# Fitting a two-helix binding face to a SnoaL-like protein

The starting design is a 77-residue minibinder that lays two helices against a SnoaL-like domain-containing protein from Pseudomonadota. All structures and outcomes here are model predictions, and none comes from an experiment.

Target sequence: MNSNSPTTDSEIRHLIDAWRQAVVAKDLERIVSYYADDITAFDAVAALQFKGKEAYRAHWKTCMEFCPGPGIFDFEQLQVVGSGDSAFAHWLAHCGGTDDKGETKACWMRVTAGYQRLGGQWKVVHEHWSAPFDMQSGTALFDLQP

Starting binder sequence: SPEMTPRARQIKRALKRLYREARREGELNREYVRSLLSTAIFAAALQGDGREAILELAARILANVDDPDAVLRILDE

Modelled complex:
């Protein structure tokens, strides 16, 4: 079976772009509107996991309180795999902003997301954010490039 | 103590606001404090100067985590 149906591919790419735009706009309600109620999220920071949309909403709110300035949020190497009512995608996200000296500070993070069509709508059922770390120091590697 | 950059001051104000809100709503606990501080440190690392000042502030908060009034005094400095 073709694991990358053209209709599913197009729908998921549209969802990802709409979600990206909501993040750039810092529109909390629109961001979380894409999530399933029982989403499981593995963010890069804070807690081992976030179970449920309301826990992940609270985490998003906290993150946005710390990052109120202009944002960088661009994707590279986006790939979508799926057909029927299930899909996943992975990409590299360029995340960051401009500091108060006018210098751009950003890093590349890895994102994987899982999607299910629920009640006729695509919803994010899983989201995973990570950065690599150095095994010897335990330090996250924010300077790696695609 | 490291000098507070404008970015570190911004993060400190957000920490104070979120800490007060969590306390008022009855949501304040050790897990919340750790989550809040780790997110603040990550934000400082990604978006500008202030990481050292935020790390020192986090250490002071954690040393006083069982005394919410002491934490508020630290955040009000």
């Amino acid at each position: 079976m073709n694991s990358n149906s053209p209709t599913t591919d197009s729908e998921i790419r549209h969802l990802i772009d709409a979600w990206r735009q909501a993040v750039v706009a810092k529109d909390l309600e629109r961001i979380v509107s894409y999530y399933a109620d029982d989403i499981t999220a593995f963010d890069a920071v804070a807690a081992l996991q976030f179970k449920g949309k309301e826990a992940y909403r609270a985490h998003w709110k906290t993150c946005m309180e710390f990052c109120p300035g202009p944002g960088i949020f661009d994707f590279e190497q986006l790939q979508v795999v799926g057909s029927g009512d299930s899909a996943f995608a992975h990409w590299l996200a360029h995340c960051g902003g401009t500091d108060d000296k006018g210098e751009t500070k950003a890093c590349w993070m890895r994102v994987t997301a899982g999607y299910q069509r629920l009640g006729g709508q695509w919803k994010v059922v899983h989201e995973h954010w990570s950065a690599p770390f150095d095994m010897q120091s335990g330090t996250a590697l924010f300077d790696l490039q695609p | 103590s490291p000098e507070m950059t404008p970015r570190a001051r911004q993060i400190k104000r957000a920490l104070k606001r979120l800490y007060r809100e969590a306390r008022r709503e009855g949501e304040l606990n050790r897990e919340y404090v750790r989550s809040l501080l780790s997110t603040a440190i990550f934000a400082a690392a990604l978006q500008g100067d202030g990481r050292e000042a935020i790390l020192e502030l986090a250490a002071r908060i954690l040393a006083n985590v069982d005394d919410p009034d002491a934490v508020l005094r630290i955040l009000d400095e």

Both helices close around the target's F66, with I11, A14, L15 and L18 from helix 1 and L36, T39, A40 and A43 from helix 2. Beside this cluster, the binder's R17 and E21 form salt bridges with the target's E65 and K61. The binder's F42 rests on a second hydrophobic patch, made of target residues V45, M109 and F142.

Each mutant is built on the running best, initially this design, and compared with it. Substitutions always refer to the binder.

## Around the target's F66

What does A43F+Q47M do on helix 2? The pair is predicted to be beneficial. A43 touches only the target's F66, whereas the phenylalanine also reaches C63 and C67. M47 keeps the glutamine's contacts with the target's C67 and G96 and adds G97, while the binder's T39 loses the target's C63. Fuller nonpolar packing is a plausible reason, though neither substitution can be credited alone. Both are carried forward.

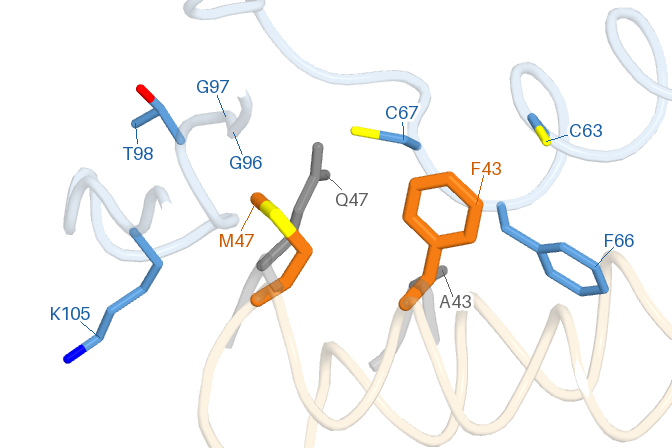
A43F+Q47M near the target's C63, F66, C67, G96 and G97, with old side chains gray, new ones orange and target residues blue. Only one of the repeated predictions is pictured each time, with dashes for its possible hydrogen bonds; the text counts only contacts that most of the models share.

How does Q10Y+L15Y fare on helix 1? It is predicted to be strongly deleterious, and the mutant cannot be placed reliably on the target. In the running best, Q10 hydrogen-bonds to the backbone of the target's F66 and leans on P68, while the binder's L15 lies against F66. Two bulky tyrosines may crowd this area or break the hydrogen bond.

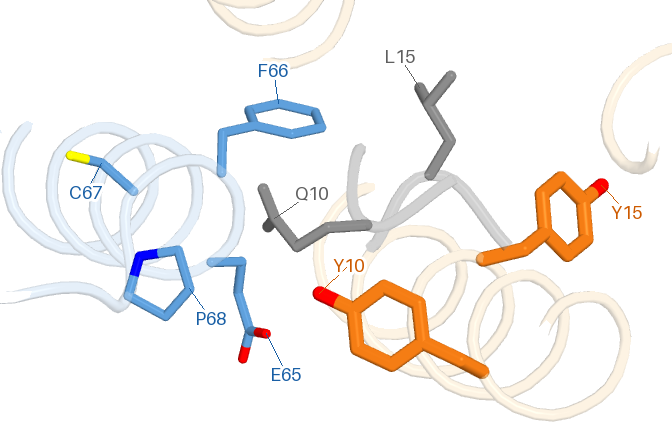
Q10Y+L15Y beside the target's E65, F66, C67 and P68.

What about A14T+F43W? The prediction is neutral, so the running best stands. Threonine touches the target's E65 and F66 just as alanine does. Tryptophan holds the target's F66 and C67 but gives up C63, which the binder's T39 picks up amid other small shifts. The site seems to accept a larger aromatic ring without rewarding it.

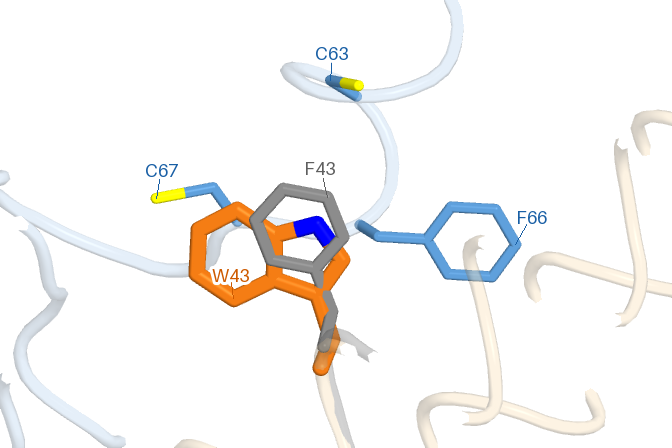
F43W against the target's C63, F66 and C67.

Does Q10M+A14E change the picture? It is predicted to be severely deleterious, leaving no dependable pose. Methionine cannot make the hydrogen bond that Q10 gives to the target's backbone. Glutamate puts a negative charge where A14 sits against the target's acidic E65 and nonpolar F66. Either could account for the loss.

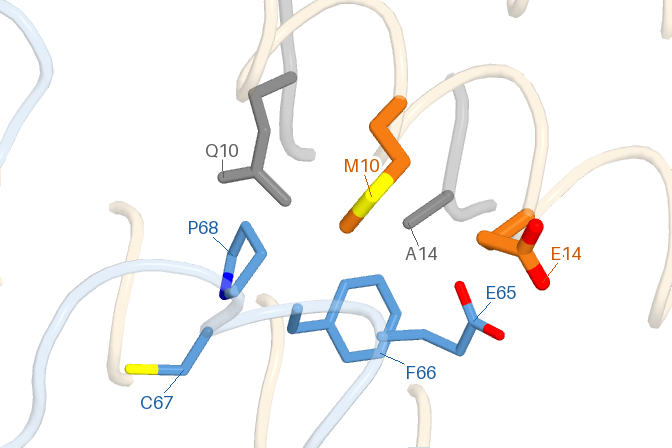
Q10M+A14E near the target's E65, F66 and P68.

## Along helix 2

What happens with L46F alone? This substitution is predicted to be neutral and is not kept. Leucine contacts the target's C107, and phenylalanine adds G96 on a nearby strand. There is apparently room for a ring, but little to gain from it.

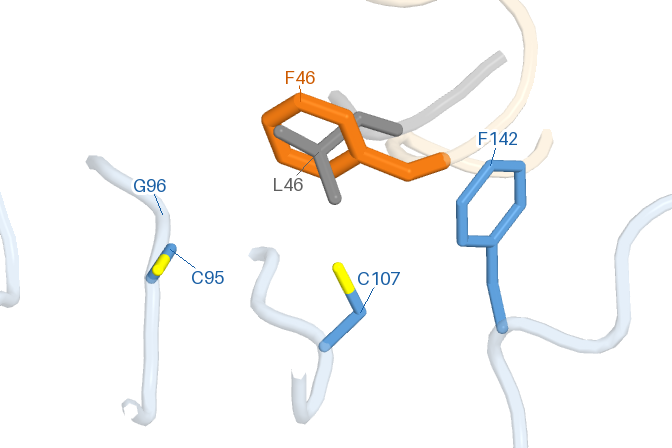
L46F beside the target's C95, G96, C107 and F142.

And S35W, nearer the start of the helix? A strongly deleterious effect is predicted. Serine only grazes the target's A46, so it has little contact to lose. The rigid indole may be too large for the space, although the mutant gives no trustworthy structure in which to check.

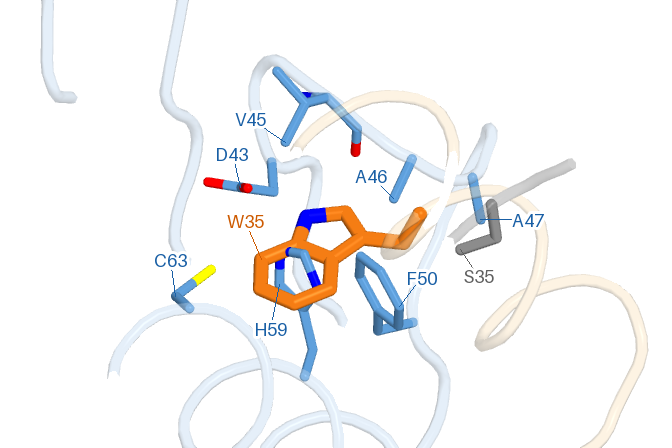
S35W among the target's A46, F50, H59 and C63.

## The two hydrophobic patches

How does the interface take A14V+F43H? The pair is predicted to be highly deleterious, and its placement is uncertain. Histidine is smaller and more polar than the phenylalanine covering the target's C63, F66 and C67, while valine adds bulk beside E65 and F66. Similarly sized threonine is tolerated at binder position 14 in A14T+F43W, which casts suspicion on the histidine without isolating it.

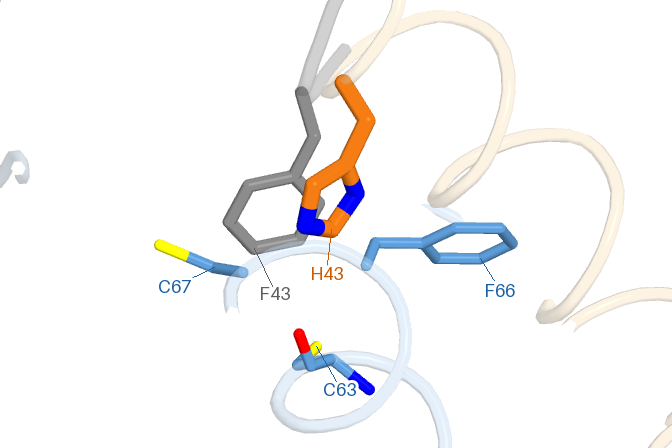
F43H next to the target's C63, F66 and C67.

Is L15F+F43I any different? It too is predicted to be strongly deleterious, with no convincing bound arrangement. Both original residues touch the target's F66. A ring at binder position 15 could crowd it, and the shorter, branched isoleucine may fail to span the target's C63 and C67.

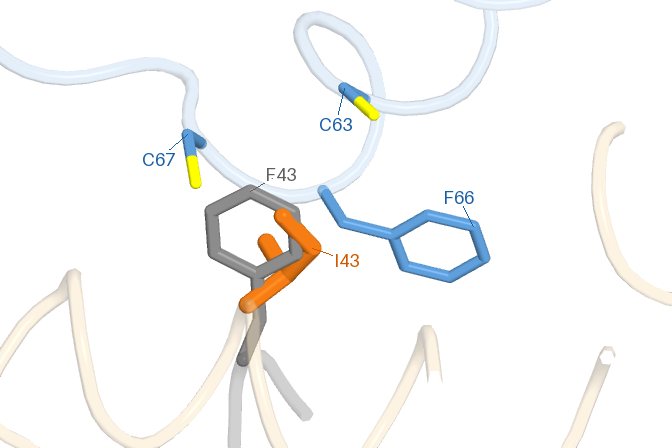
F43I with the target's C63, F66 and C67.

Where does Q10E+F43L land? The prediction is again sharply deleterious, without a reliable pose. Glutamate lacks the amide with which Q10 donates a hydrogen bond to the backbone of the target's F66. Leucine remains hydrophobic but lacks the flat face that F43 presents to the target. The two effects cannot be separated here.

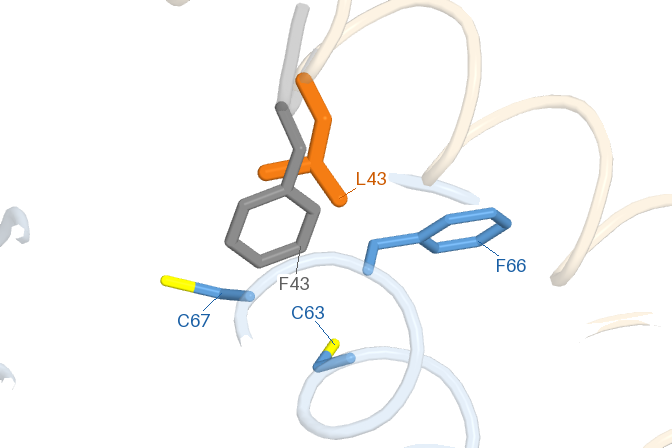
F43L facing the target's C63, F66 and C67.

What comes of R17M+F42M? This mutant is predicted to be severely deleterious, and its contacts cannot be assigned with confidence. It removes the charge that pairs with the target's E65, along with the ring that covers V45, M109 and F142. Flexible methionine may be a poor replacement for either.

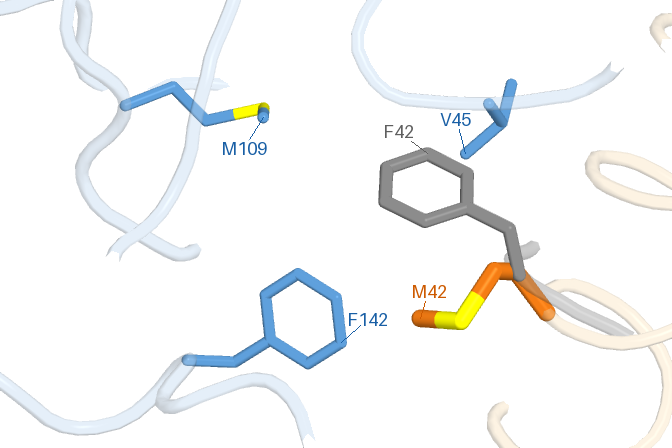
F42M at the target's V45, M109 and F142.

What if the pairing is E21A+F42M? That is also predicted to be strongly deleterious, with no settled pose. This time the salt bridge removed is the one to the target's K61. Since both mutants share F42M, losing the ring is the simplest explanation, though the salt bridges may matter too.

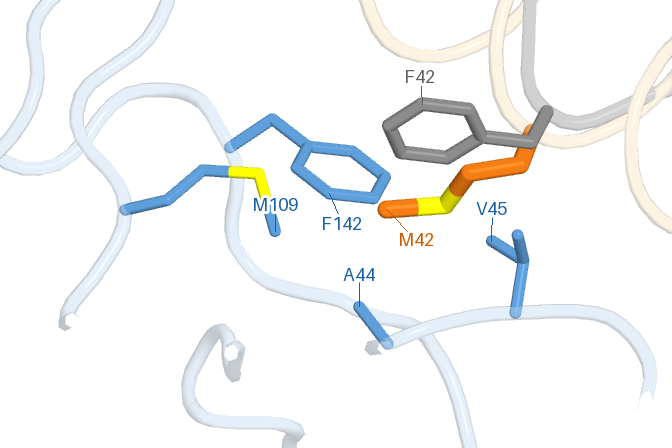
F42M near the target's A44, V45, M109 and F142.

## The rim and the target's loops

What does R7S+S38D bring? It is predicted to be beneficial and becomes the running best. R7 gives up a hydrogen bond to the backbone of the target's F66, and serine only brushes D99 and K105. At binder position 38, a glancing contact with the target's A46 becomes closer packing and a hydrogen bond to its backbone.

Elsewhere, the binder's R13 gains a salt bridge with the target's D100, and the binder's P6 and M47 reach the target's K101 and D99. The benefit may come from this closer fit to the loop as much as from either new side chain.

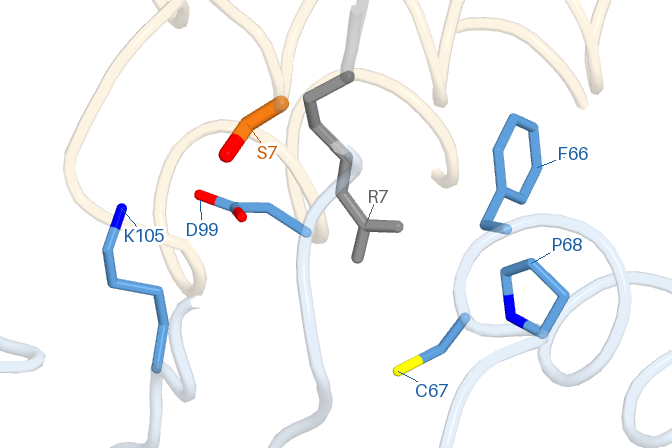
R7S with the target's F66, P68, D99 and K105.

How does S35Y fare? The substitution is predicted to be beneficial and is carried forward. Where serine scarcely reaches the target's A46, tyrosine lies against F50, H59 and T62 and hydrogen-bonds to H59. That seems to outweigh a few losses, including the new hydrogen bond from the binder's D38. Given the result for tryptophan, albeit in an earlier background, the likely advantage is a single ring with a polar tip rather than sheer bulk.

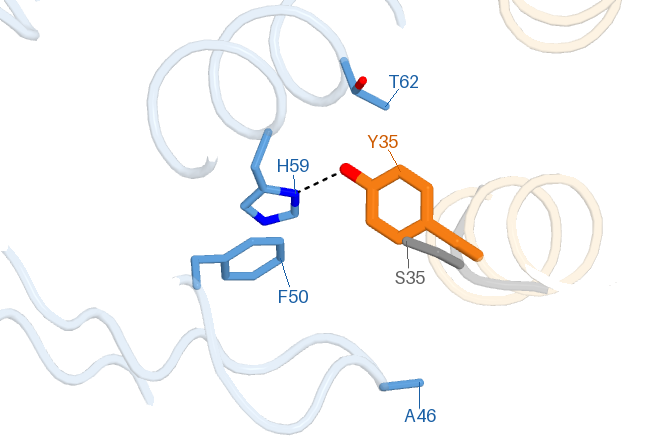
S35Y beside the target's A46, F50, H59 and T62.

Does A45S matter? It is predicted to be neutral, and alanine stays. Both small side chains touch the target's F142, and the added hydroxyl finds no new partner.

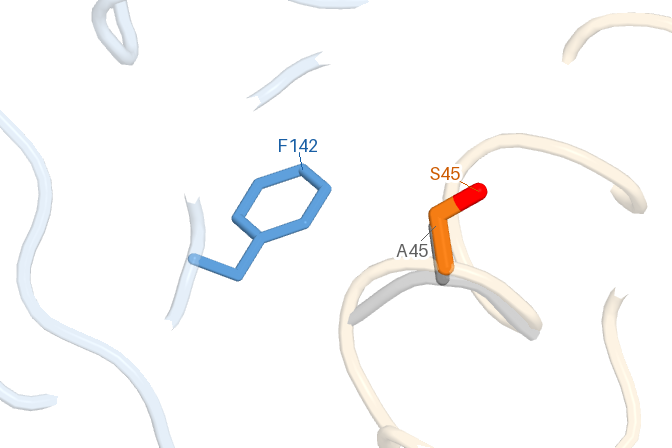
A45S next to the target's F142.

What is the effect of P6S+M47P? The predicted effect is strongly deleterious. In the running best, P6 nestles against the target's D99, D100 and K101 and shares a backbone hydrogen bond with D100, whereas serine hardly touches that loop. The binder's M47 by now lies along the target's T98, D99 and K105, but proline meets A106, C107 and F142 instead. The binder's D49 also loses its salt bridge with the target's K105. The hold on the loop appears to slip from both sides, and proline may strain helix 2.

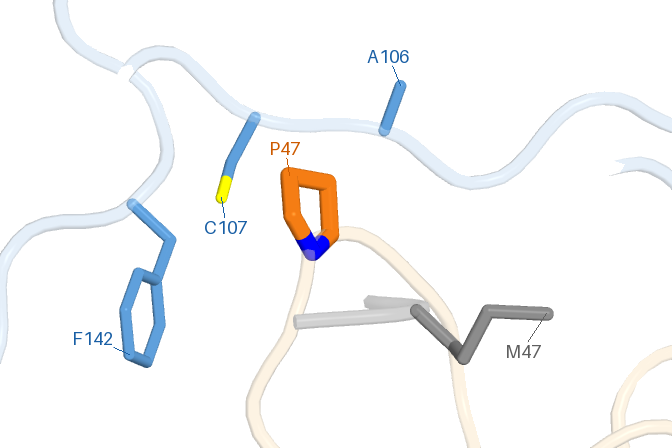
M47P with the target's A106, C107 and F142.

## Across the target's helix and strands

How does Y35D+A40M compare? It is predicted to be deleterious. Aspartate touches the target's A46 and A47, abandoning the tyrosine's contacts with F50, H59 and T62. Methionine, like the alanine before it, touches only the target's F66. The binder also loses Q10's hydrogen bond and R13's salt bridge. Removing the tyrosine probably contributes, although the longer M40 could also shift the fit.

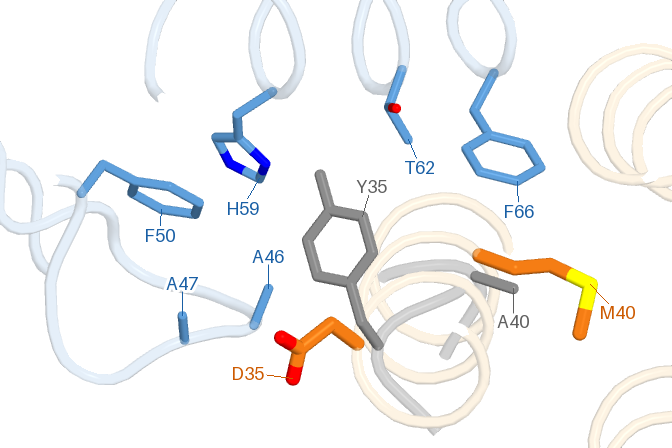
Y35D+A40M among the target's A46, A47, F50, H59, T62 and F66.

What follows from F43R+M47H? A highly deleterious result is predicted. Arginine keeps the target's F66 but loses C63 and C67, and histidine keeps K105 but loses T98 and D99. Coverage shrinks at both sites, and placing a charge in the hydrophobic center is likely to be costly.

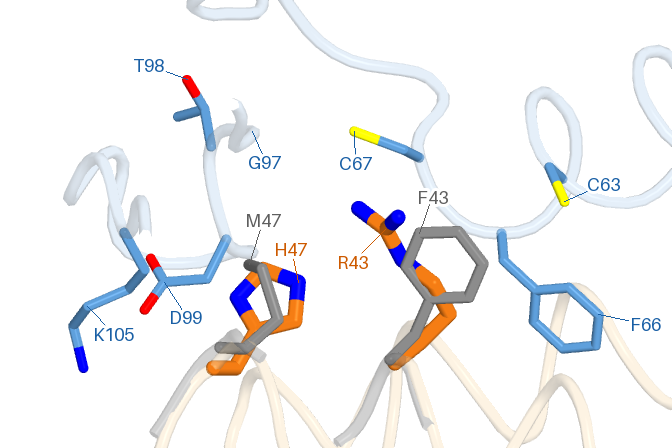
F43R+M47H near the target's C63, F66, C67, T98, D99 and K105.

And L18S+L46W? This pair is predicted to be deleterious. L18 spans the target's T62, E65 and F66, while serine only skims E65. Tryptophan extends the leucine's contact with the target's C107 to C95, G96 and F142, but the binder's F42 loses the target's M109. Extra contact on the strands apparently does not make up for thinner packing around the target's F66, and the tryptophan may itself displace its neighbors.

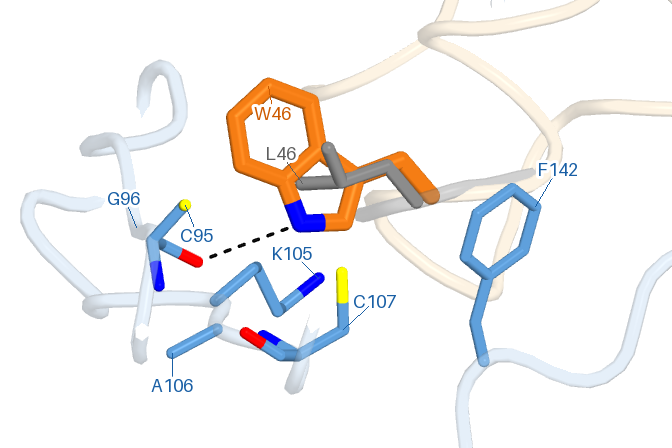
L46W against the target's C95, G96, C107 and F142.

## What this target wants from a binder

The best design of the series is R7S+S35Y+S38D+A43F+Q47M. It is predicted to be far better than the start, with a confidently modelled interface.

Final binder sequence: SPEMTPSARQIKRALKRLYREARREGELNREYVRYLLDTAIFFAALMGDGREAILELAARILANVDDPDAVLRILDE

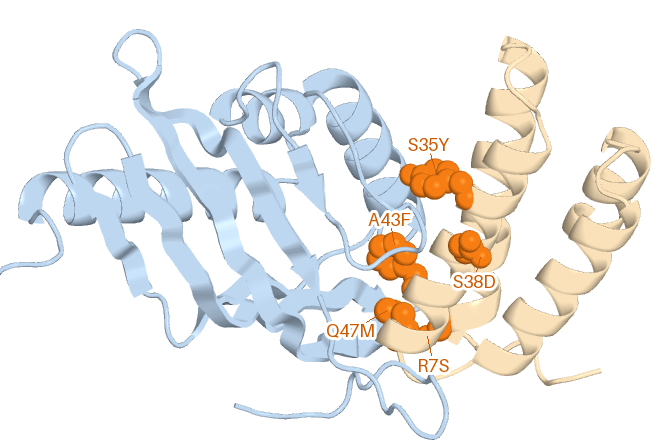
The whole final complex, with the target pale blue, the binder pale orange and the side chains that differ from the start as orange spheres.

The predictions favor three aromatic anchors on the binder's helix 2. F43 covers the target's C63, F66 and C67, a site where tryptophan also appears tolerable. The binder's F42 covers the target's V45, M109 and F142, and its Y35 packs beside the target's F50 and T62 while hydrogen-bonding to H59.

Around these anchors, the favored binder keeps aliphatic side chains at 11, 15 and 18, a small residue at 14 and a hydrogen-bonding glutamine at 10. Its P6 and M47 hold the target's loop around D99, and it carries S7 and D38 as a pair. Salt bridges line the edge, from the binder's R9 and R13 to the target's D100, and likewise from R17 to E65, E21 to K61 and D49 to K105.

Binder positions 45 and 46 accept modest changes with no predicted gain. The predictions disfavor tryptophan at 35. With less certainty, because these substitutions come in pairs, they also argue against aliphatic or polar replacements for F43, methionine at 42, aromatic rings at 15, acidic residues at 10, 14 or 35, serine at 18 and proline at 47.